Mutations in an antibody Fv modeled against a molybdopterin synthase sulfur carrier subunit

The target was the molybdopterin synthase sulfur carrier subunit from unclassified Chloroflexota.

Target sequence: MARLRIPTVLRPLAGGAAVVDVPAGSLGSLREAIRGGYPALAERVYGSDGRVREFVSVFVDGEDARDLGDDRPIGEGSEVVLLPAISGGA

Starting Fv, numbered sequentially along each chain: VH: QVQLVESGGGSVQPGRSLRLSCEASGFTFSDYIMHWVRQPPGKGLEWVSSINPDGSGTAYADSVKGRFTISRDNARNSLYLQMNSLRLEDTAFYYCAKQLHPHSRGPSDIGYWGQGTLVTVSS VL: QSVLTQPPSASGTPGQRVTISCSGSSSNDGYVFVYWYQQLPGTAPKLLIYRNNKRPSGVPDRFSGSRSGTSASLAISGLRSEDEADYYCAAVDIDPPASLVFGTGTKVTVL

The predicted pose of the binder on its target:
């Protein structure tokens, strides 16, 4: 299993969890696992095209998912981090 | 080669204002998150503020919220810090710093630092 | 207020391995990414390690970082006299703002 770390602002969309175990596999299978287990969280993180939305970042072992393809491996013991983007009032 | 040159430091009394500037060269300034970090003389480092590439998003340390304003002018390759209501505790070297990678939305991966400008707040 | 604690000093002789710890607590599962900066006397900080264990181009591989749970470590192998400096860890908290918190600093002395 890999670990998904969730910031406080997103935890209500993951049943209040700070950390969720997710299956090892790939970046693509991670997205589908989140869509299956936490659809509200997935809708906040991913667009309909499967790409990460602009107001959040997804890091796999310190690498930004926007720089990675769906085939990127996610191994046993991998850490996936959700981080809100720097934002401010208009 | 990346260059960051800070200016605008000086000595002021408590309650006064200063505006720091940072002139950037050697990279596409508008692609990068920029930061201010300070260091009181003989002490450690403290993050102050960050601004996203287009200027639409900012973040501040709690110690400066409401008093300091970060801004940028991408046409002039310039970063600014407006410091109002200055306190003795704001005495520090202030560093302009550049995010490591372009087009980042976070985290604050500070990669390059200027040489700093000294702000002294004293009666 | 979050604080990253480092030993105030560390020392070694040329060729030795020196390690510097960085530890802290946060409200939720600690910090997500740890960074290490070298500050030579009278100079601005220089990035050594980002996002726990990644080394930017131009940093020698004798500098390495690791993170385990709420603690992190910088290792300097093959210690050289030019490594005498202050070393700061920094960390990103997972909660907003996604900002850096710096450690207390470690002065490394080469004997």
């Amino acid at each position: 299993m890999a670990r998904l770390r969730i910031p406080t602002v997103l935890r209500p969309l993951a049943g209040g969890a700070a950390v969720v175990d997710v299956p090892a596999g790939s970046l693509g299978s991670l997205r589908e696992a989140i869509r299956g287990g936490y659809p509200a969280l997935a809708e906040r993180v991913y667009g309909s095209d499967g790409r990460v939305r602009e107001f959040v970042s997804v890091f796999v072992d310190g690498e930004d998912a926007r720089d990675l393809g769906d085939d990127r491996p996610i191994g046993e013991g991998s850490e996936v981090v959700l981080l809100p983007a720097i934002s401010g009032g208009a | 080669q990346v260059q960051l040159v800070e200016s605008g430091g000086g000595s002021v009394q408590p309650g006064r204002s200063l505006r720091l500037s940072c002139e950037a060269s050697g990279f596409t300034f508008s692609d990068y998150i920029m930061h201010w970090v300070r260091q009181p003389p003989g002490k450690g480092l403290e993050w102050v503020s960050s601004i996203n590439p287009d200027g639409s998003g900012t973040a501040y340390a709690d110690s400066v919220k409401g008093r300091f304003t970060i801004s940028r002018d991408n046409a002039r390759n310039s970063l600014y810090l407006q410091m109002n209501s200055l306190r003795l505790e704001d005495t520090a070297f202030y560093y302009c710093a550049k995010q490591l990678h372009p087009h980042s939305r976070g985290p604050s991966d500070i990669g390059y630092w200027g040489q700093g400008t000294l702000v002294t707040v004293s009666s | 207020q979050s604080v990253l604690t480092q030993p105030p000093s560390a020392s070694g002789t040329p060729g030795q391995r020196v390690t510097i710890s960085c530890s802290g607590s946060s409200s939720n599962d600690g910090y997500v990414f740890v960074y290490w900066y070298q500050q030579l006397p009278g100079t601005a900080p220089k990035l050594l390690i980002y996002r726990n264990n990644k080394r930017p181009s131009g940093v020698p591989d004798r500098f390495s970082g690791s993170r385990s749970g709420t603690s992190a470590s910088l290792a300097i192998s093959g210690l050289r006299s030019e490594d005498e400096a202050d070393y700061y860890c920094a960390a990103v908290d997972i909660d907003p703002p996604a900002s850096l918190v710096f450690g207390t600093g470690t002065k490394v002395t080469v004997l």

All structures and effects on binding were computed, and none was tested experimentally.

The first variant, VH Asn52 to Ser with VL Ile94 to Val, came out behind the starting design, the initial baseline, in the prediction. Ser52, like Asn, only grazed target Ile86. In CDR-L3, Ile94 had rested against target Arg5, Ile6, Pro7, Val81 and Leu83, whereas Val reached only Pro7 and Leu83, suggesting that it underfilled this largely nonpolar patch.

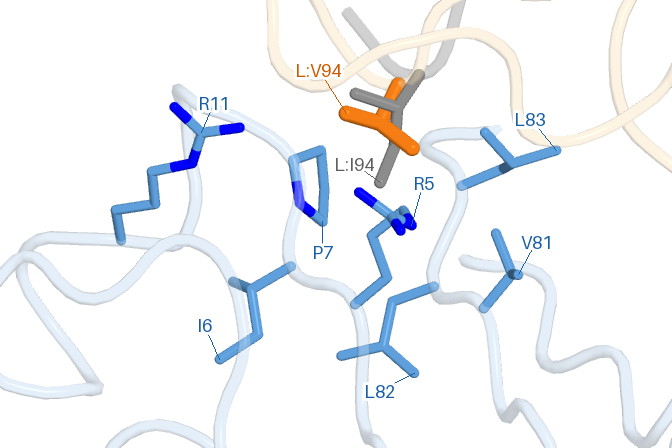
VL Ile94 to Val near target Arg5, Pro7 and Leu83, with the old side chain gray, the new one orange and target residues blue. Each close-up shows one of several predicted models, with close polar atoms joined by dashes; the description keeps to bonds found in a majority of the models.

VH Asn52 to Val with VL Asp29 to Tyr was predicted to diminish binding. Val52 gained a nonpolar contact with target Ile86, but CDR-L1 lost the backbone hydrogen bonds from positions 29 and 31 to target Arg5, which may have outweighed it.

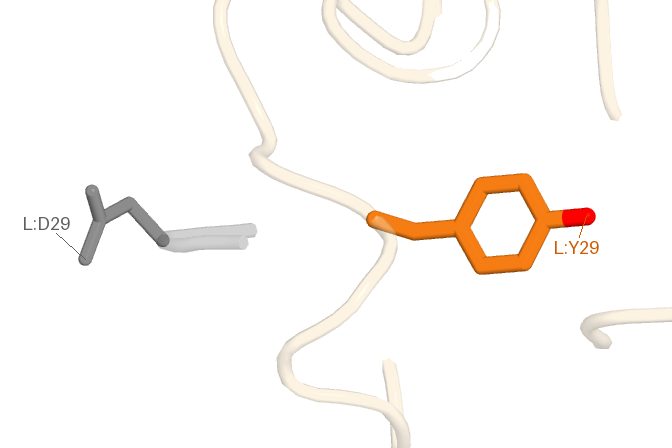
VL Asp29 to Tyr, with the old binder overlaid on the new pose and no target residue near enough to draw.

Changing both VH Asn52 and VL Ile94 to Trp was predicted to be harmful. Trp52 met target Phe55 and Ile86 and hydrogen-bonded to the latter's backbone. However, Trp94 missed target Val81, and the bonds from VH Arg105 to target Glu54 and VL Asp29 to target Arg5 disappeared. The bulky rings may have displaced neighboring loops.

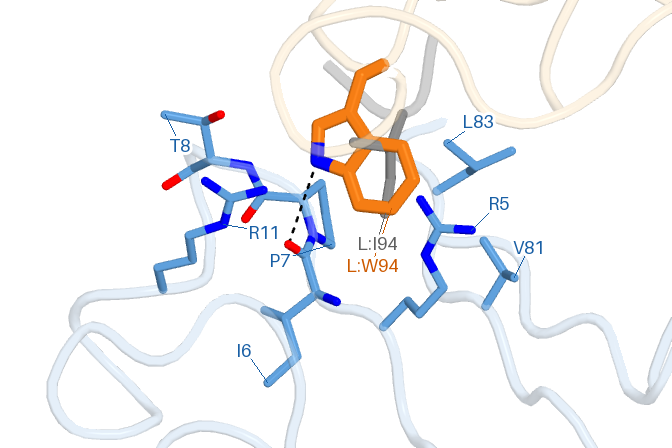
VL Ile94 to Trp near target Arg5, Pro7 and Val81.

VL Asp93 to Glu with VL Asp95 to Gln fell behind in the prediction. Position 93 lost only a faint contact, but Asp95 had hydrogen-bonded to both the backbone and side chain of target Thr8, which Gln merely brushed. A short carboxylate probably suited this helical residue better than a longer, neutral amide.

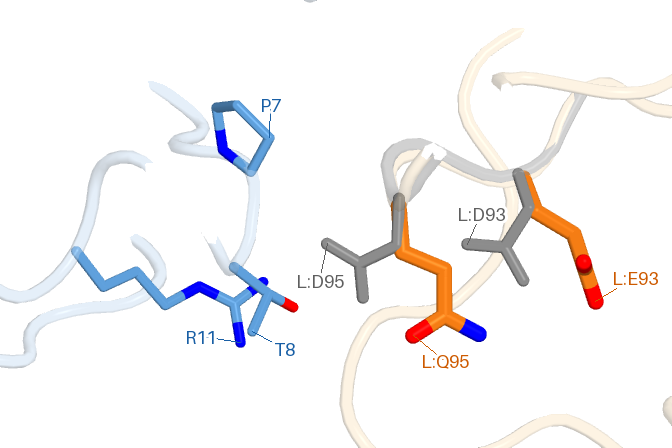
VL Asp95 to Gln and Asp93 to Glu near target Pro7, Thr8 and Arg11.

VH Pro107 to Leu with VL Asp29 to Lys was predicted to diminish binding. Leu107 preserved contact with target Phe59 and Leu83. Lys29, like Tyr before it, left the interface, and the CDR-L1 bonds to target Arg5 again vanished, hinting that Asp helped position this loop.

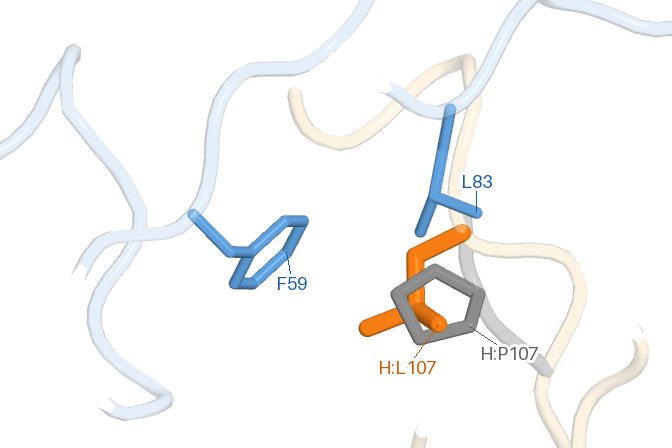
VH Pro107 to Leu beside target Phe59 and Leu83.

VH His101 to Arg with VL Gly30 to Asn came out ahead in the prediction, and both entered the baseline. His101 in CDR-H3 had made no stable contact, whereas the longer, positively charged Arg formed a salt bridge with target Asp67. Asn30 only skimmed target Arg5 and Arg11, so the bridge was the likelier explanation, although neither mutation was tried alone.

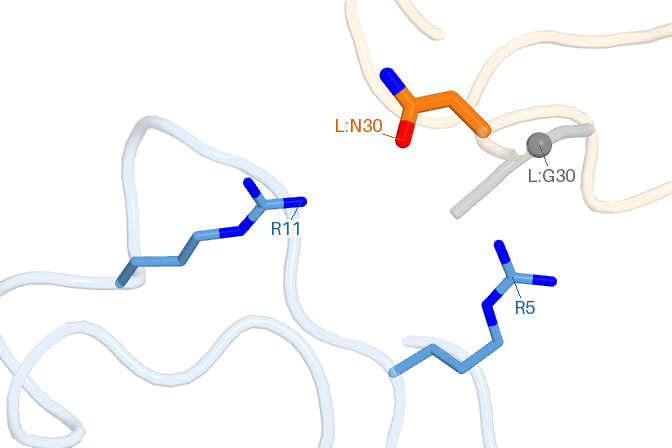
VL Gly30 to Asn near target Arg5 and Arg11.

VH Gly57 to Ala with VH Arg105 to Trp was predicted to be harmful. Ala57 gained contact with target Ile86. Arg105 had hydrogen-bonded to the target backbone at Arg53, Val56 and Ile86, while lying near the like-charged target Arg66. Trp removed that repulsion and lay against target Glu54, Phe55 and Ala85, but bonded only to the Glu54 backbone. VH His103 also lost its bond to target Arg66.

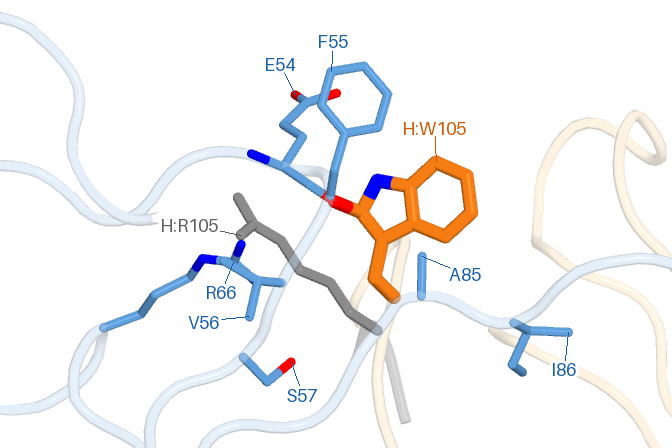
VH Arg105 to Trp among target Glu54, Phe55, Arg66 and Ala85.

VH Arg105 to Trp with VL Pro96 to Val was predicted to boost binding, and both were carried forward. Here Trp105 contacted only target Ala85, and neither Pro nor Val96 engaged the target, although VL Val32 and Phe33 regained contact with target Arg5 and Val81, respectively. The contacts did not readily explain the gain; the contrast with the previous variant showed that the accompanying mutation mattered.

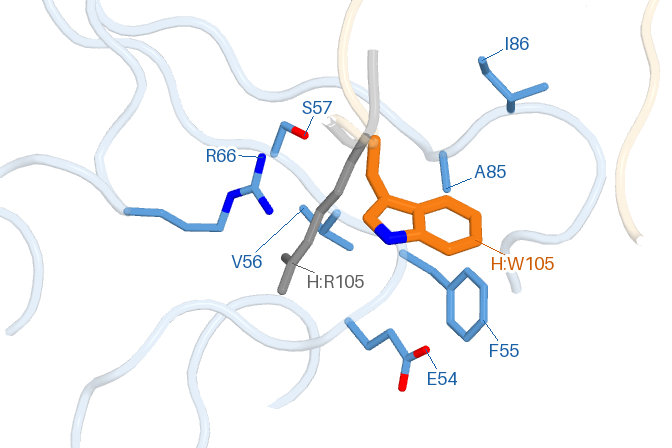
VH Arg105 to Trp near target Glu54, Ala85 and Ile86.

VL Val32 to Glu with VL Asp95 to Gln came out far behind in the prediction. Glu32 formed a salt bridge with target Arg5, but also placed a charge against the nonpolar target Val81, where Val had sat. Gln95 again forfeited the hydrogen bonds to target Thr8. The new bridge evidently did not compensate.

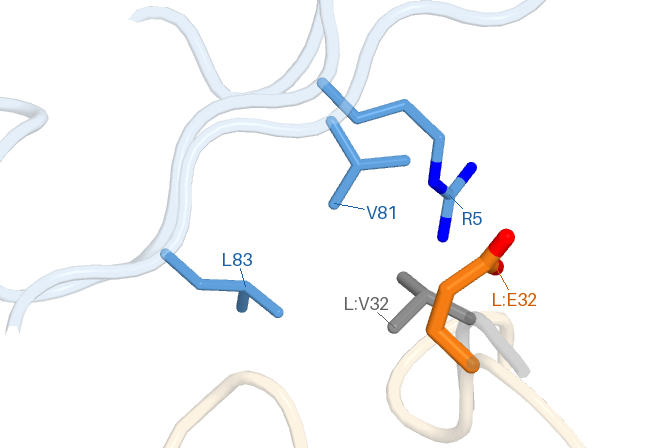
VL Val32 to Glu beside target Arg5 and Val81.

VL Val32 to Leu with VL Lys54 to Glu was predicted to diminish binding greatly, although the complex could not be modeled reliably. Val32 had fitted against target Arg5 and Val81, and Lys54 in CDR-L2 had bonded to the backbone of target Asp61. Crowding by Leu or repulsion between Glu and that acidic target loop was plausible, but remained conjecture.

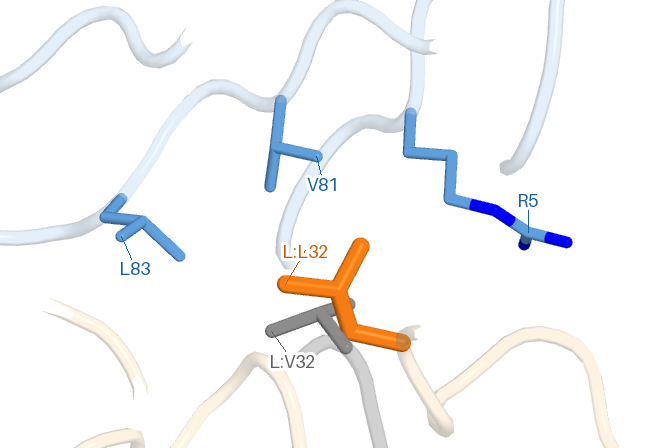
VL Val32 to Leu near target Arg5, Val81 and Leu83.

VL Phe33 to Tyr with VL Arg51 to Ser was predicted to be very harmful. Tyr33 added a hydrogen bond to the backbone of target Gly62 but lost target Leu83. Ser51 kept its own Gly62 bond but no longer reached target Phe59, and the bridge between VH Arg101 and target Asp67 broke. Small polar groups probably served this hydrophobic strand surface poorly.

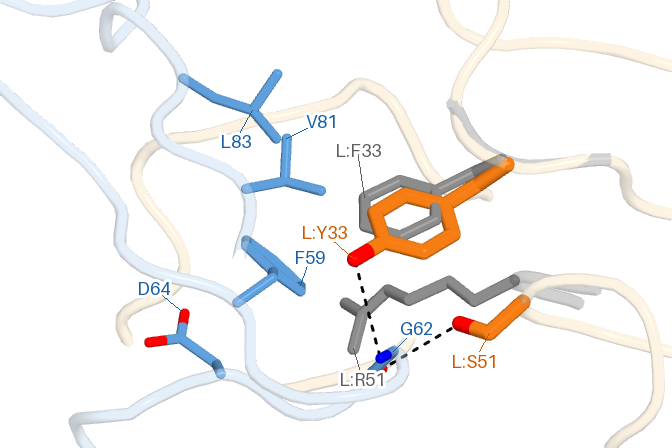
VL Phe33 to Tyr and Arg51 to Ser around target Phe59, Gly62 and Leu83.

VH Trp105 to Arg with VH Pro107 to Leu was predicted to be harmless, with no clear benefit, and was not retained. Arg105 bonded to the target backbone at Arg53 and Glu54 but again approached target Arg66, while Leu107 kept target Phe59 and lost Leu83. These changes may have offset each other.

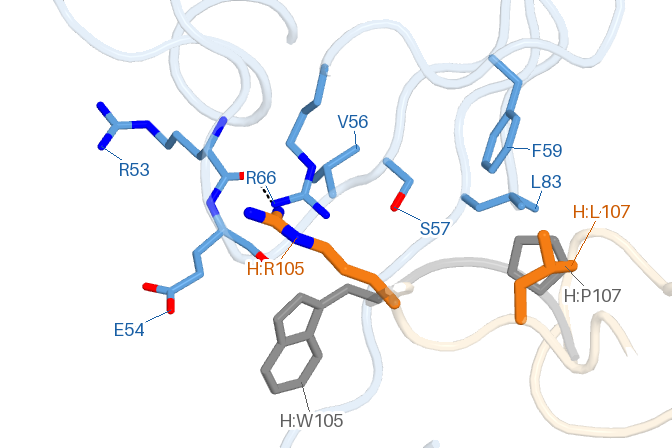
VH Trp105 to Arg and Pro107 to Leu near target Arg53, Glu54 and Phe59.

VH Thr58 to Ser with VH Gly106 to Arg came out about level in the prediction, leaving the baseline unchanged. Position 58 stayed peripheral, near the target's C-terminal tail. Arg106 leaned on target Phe59, which Gly had only brushed, but found no salt-bridge partner.

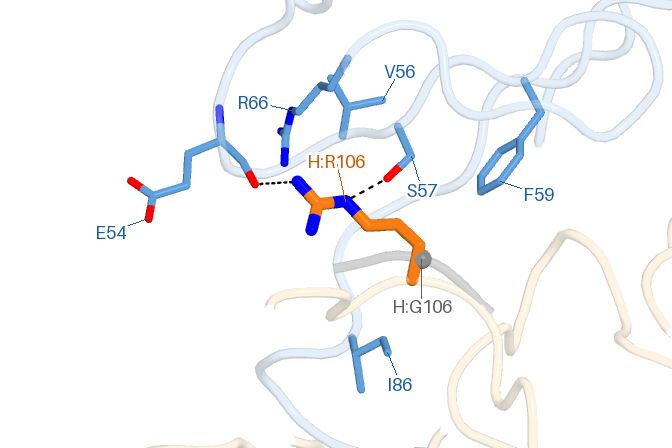
VH Gly106 to Arg near target Ser57, Phe59 and Arg66.

VL Tyr31 to Asp with VL Ile94 to Leu was predicted to diminish binding. Asp31 gained a backbone hydrogen bond to target Arg5, but Leu94 retained only target Pro7 from the broad Ile contact. Since Leu and Ile are isomers, side-chain shape appeared to matter as well as size.

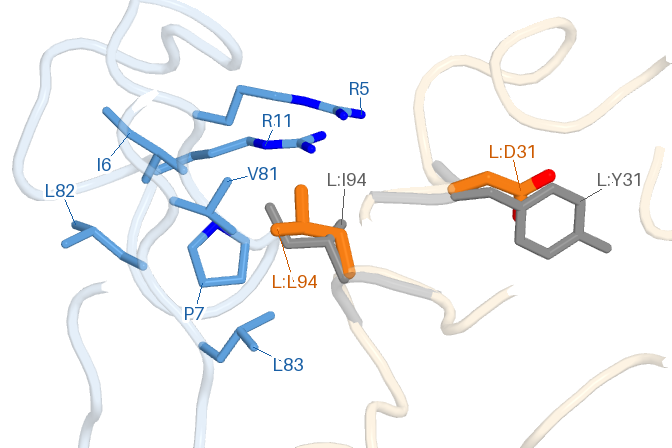
VL Ile94 to Leu and Tyr31 to Asp near target Arg5, Pro7 and Leu83.

VL Arg51 to Tyr with VL Ala98 to Val finished behind in the prediction. Val98, like Ala, contacted target Ile86. Tyr51 still covered target Phe59 and Gly62 but lacked the bond to the Gly62 backbone, suggesting that Arg was useful for combining reach with hydrogen bonding.

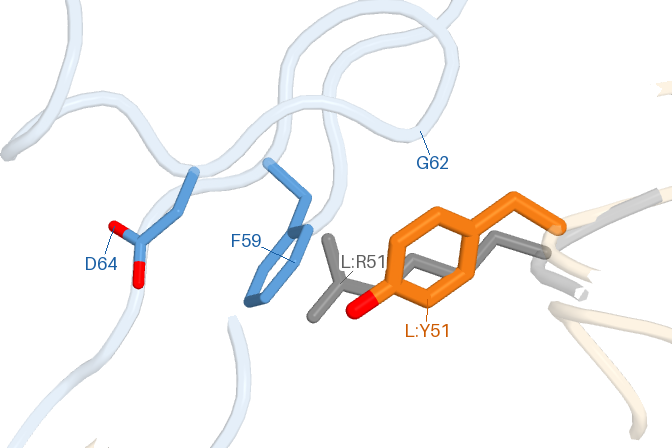
VL Arg51 to Tyr beside target Phe59, Gly62 and Asp64.

Replacing both VL Phe33 and VL Ala98 with Met was predicted to be harmful. Phe33 had spanned target Phe59, Gly62, Val81 and Leu83, whereas Met kept only Phe59, and Met98 largely withdrew from target Ile86. Flexible chains seemed poor substitutes for a flat ring and a compact methyl group.

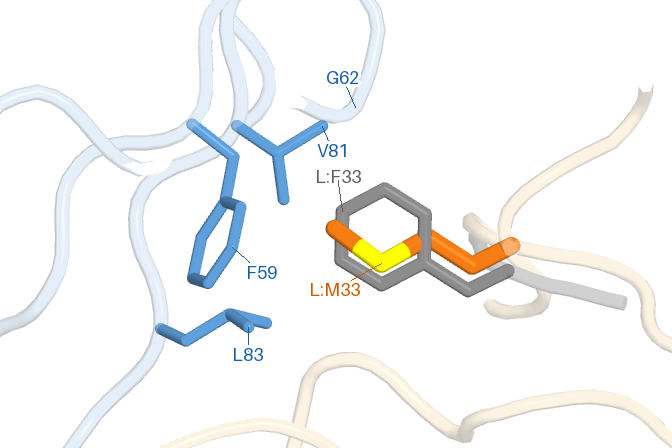
VL Phe33 to Met near target Phe59, Gly62, Val81 and Leu83.

VH Trp105 to Arg with VH Pro107 to Glu was predicted to be helpful and became the baseline. Arg105 bonded to the target backbone at Arg53, Glu54, Val56 and Ile86, and VL Pro97 gained contact with target Ala85 and Ile86. Glu107 kept target Phe59 and lost Leu83. This variant differed from the earlier Arg105 and Leu107 pair only at position 107, so Glu was favored over Leu despite lying near the like-charged target Asp64. It may have acted indirectly, by positioning CDR-H3.

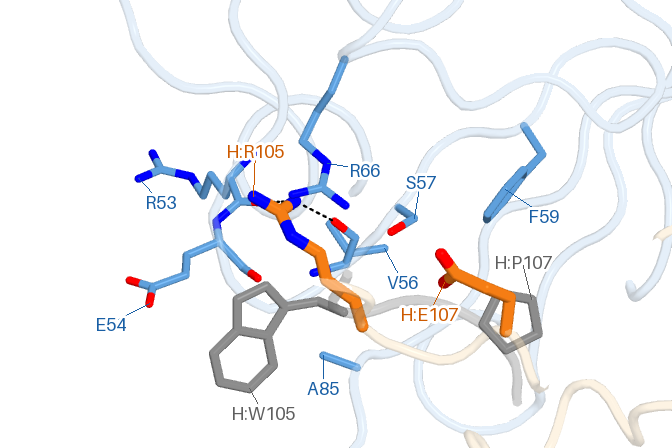
VH Trp105 to Arg and Pro107 to Glu near target Arg53, Glu54, Val56 and Phe59.

VH Ser104 to Thr with VH Gly106 to Pro was predicted to diminish binding. Thr104 lost a faint contact with target Arg66, and Pro106 met target Phe59, but VH Ile33 and Asn52 both released target Ile86. The rigid Pro may have reshaped CDR-H3 and shifted the pose.

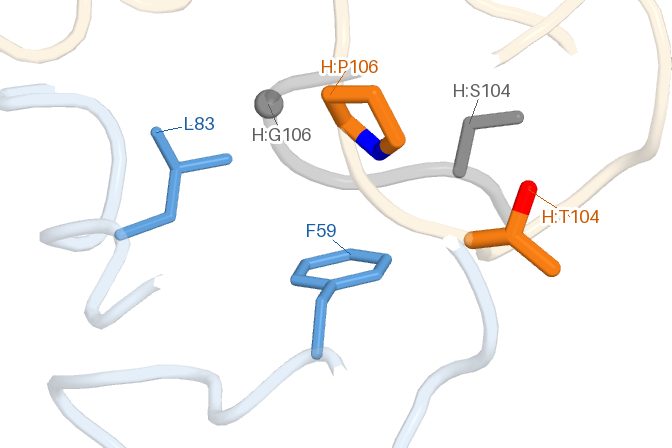
VH Gly106 to Pro and Ser104 to Thr with target Phe59 and Leu83, the old binder overlaid on the new pose.

The best design carried VH His101 to Arg, VH Pro107 to Glu, VL Gly30 to Asn and VL Pro96 to Val, with VH Arg105 restored. It came out far ahead of the start in the prediction, with a confidently modeled interface.

Final Fv: VH: QVQLVESGGGSVQPGRSLRLSCEASGFTFSDYIMHWVRQPPGKGLEWVSSINPDGSGTAYADSVKGRFTISRDNARNSLYLQMNSLRLEDTAFYYCAKQLRPHSRGESDIGYWGQGTLVTVSS VL: QSVLTQPPSASGTPGQRVTISCSGSSSNDNYVFVYWYQQLPGTAPKLLIYRNNKRPSGVPDRFSGSRSGTSASLAISGLRSEDEADYYCAAVDIDVPASLVFGTGTKVTVL

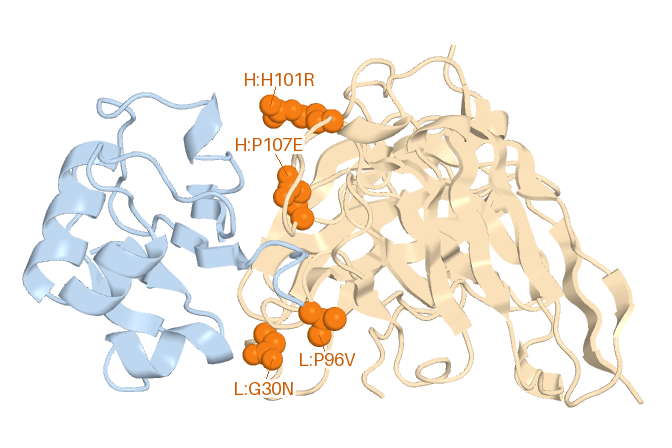
The whole final complex, with the target pale blue, the binder pale orange and side chains differing from the start as orange spheres.

Overall, the predictions favored closely fitting nonpolar side chains on the target surface formed by Pro7, Phe59, Val81 and Leu83: Ile at VL 94, Val at VL 32 and Phe at VL 33. Target Ile86 was held by VH Ile33 and Asn52 and by VL Pro97 and Ala98. Around these patches, the preferred polar partners were VL Asp29 for target Arg5, VL Asp95 for target Thr8, VL Arg51 for the target Gly62 backbone and VH Arg101 for target Asp67. VH Arg105, bonding to the target backbone around Glu54, fared best alongside VH Glu107, although Trp was also accommodated. Because mutations were paired, these individual preferences remained inferences. The predictions argued against reshaping VL 94, replacing the short VL aspartates at 29 and 95, putting charge against target Val81, or gaining an isolated contact at the expense of established packing and hydrogen bonds.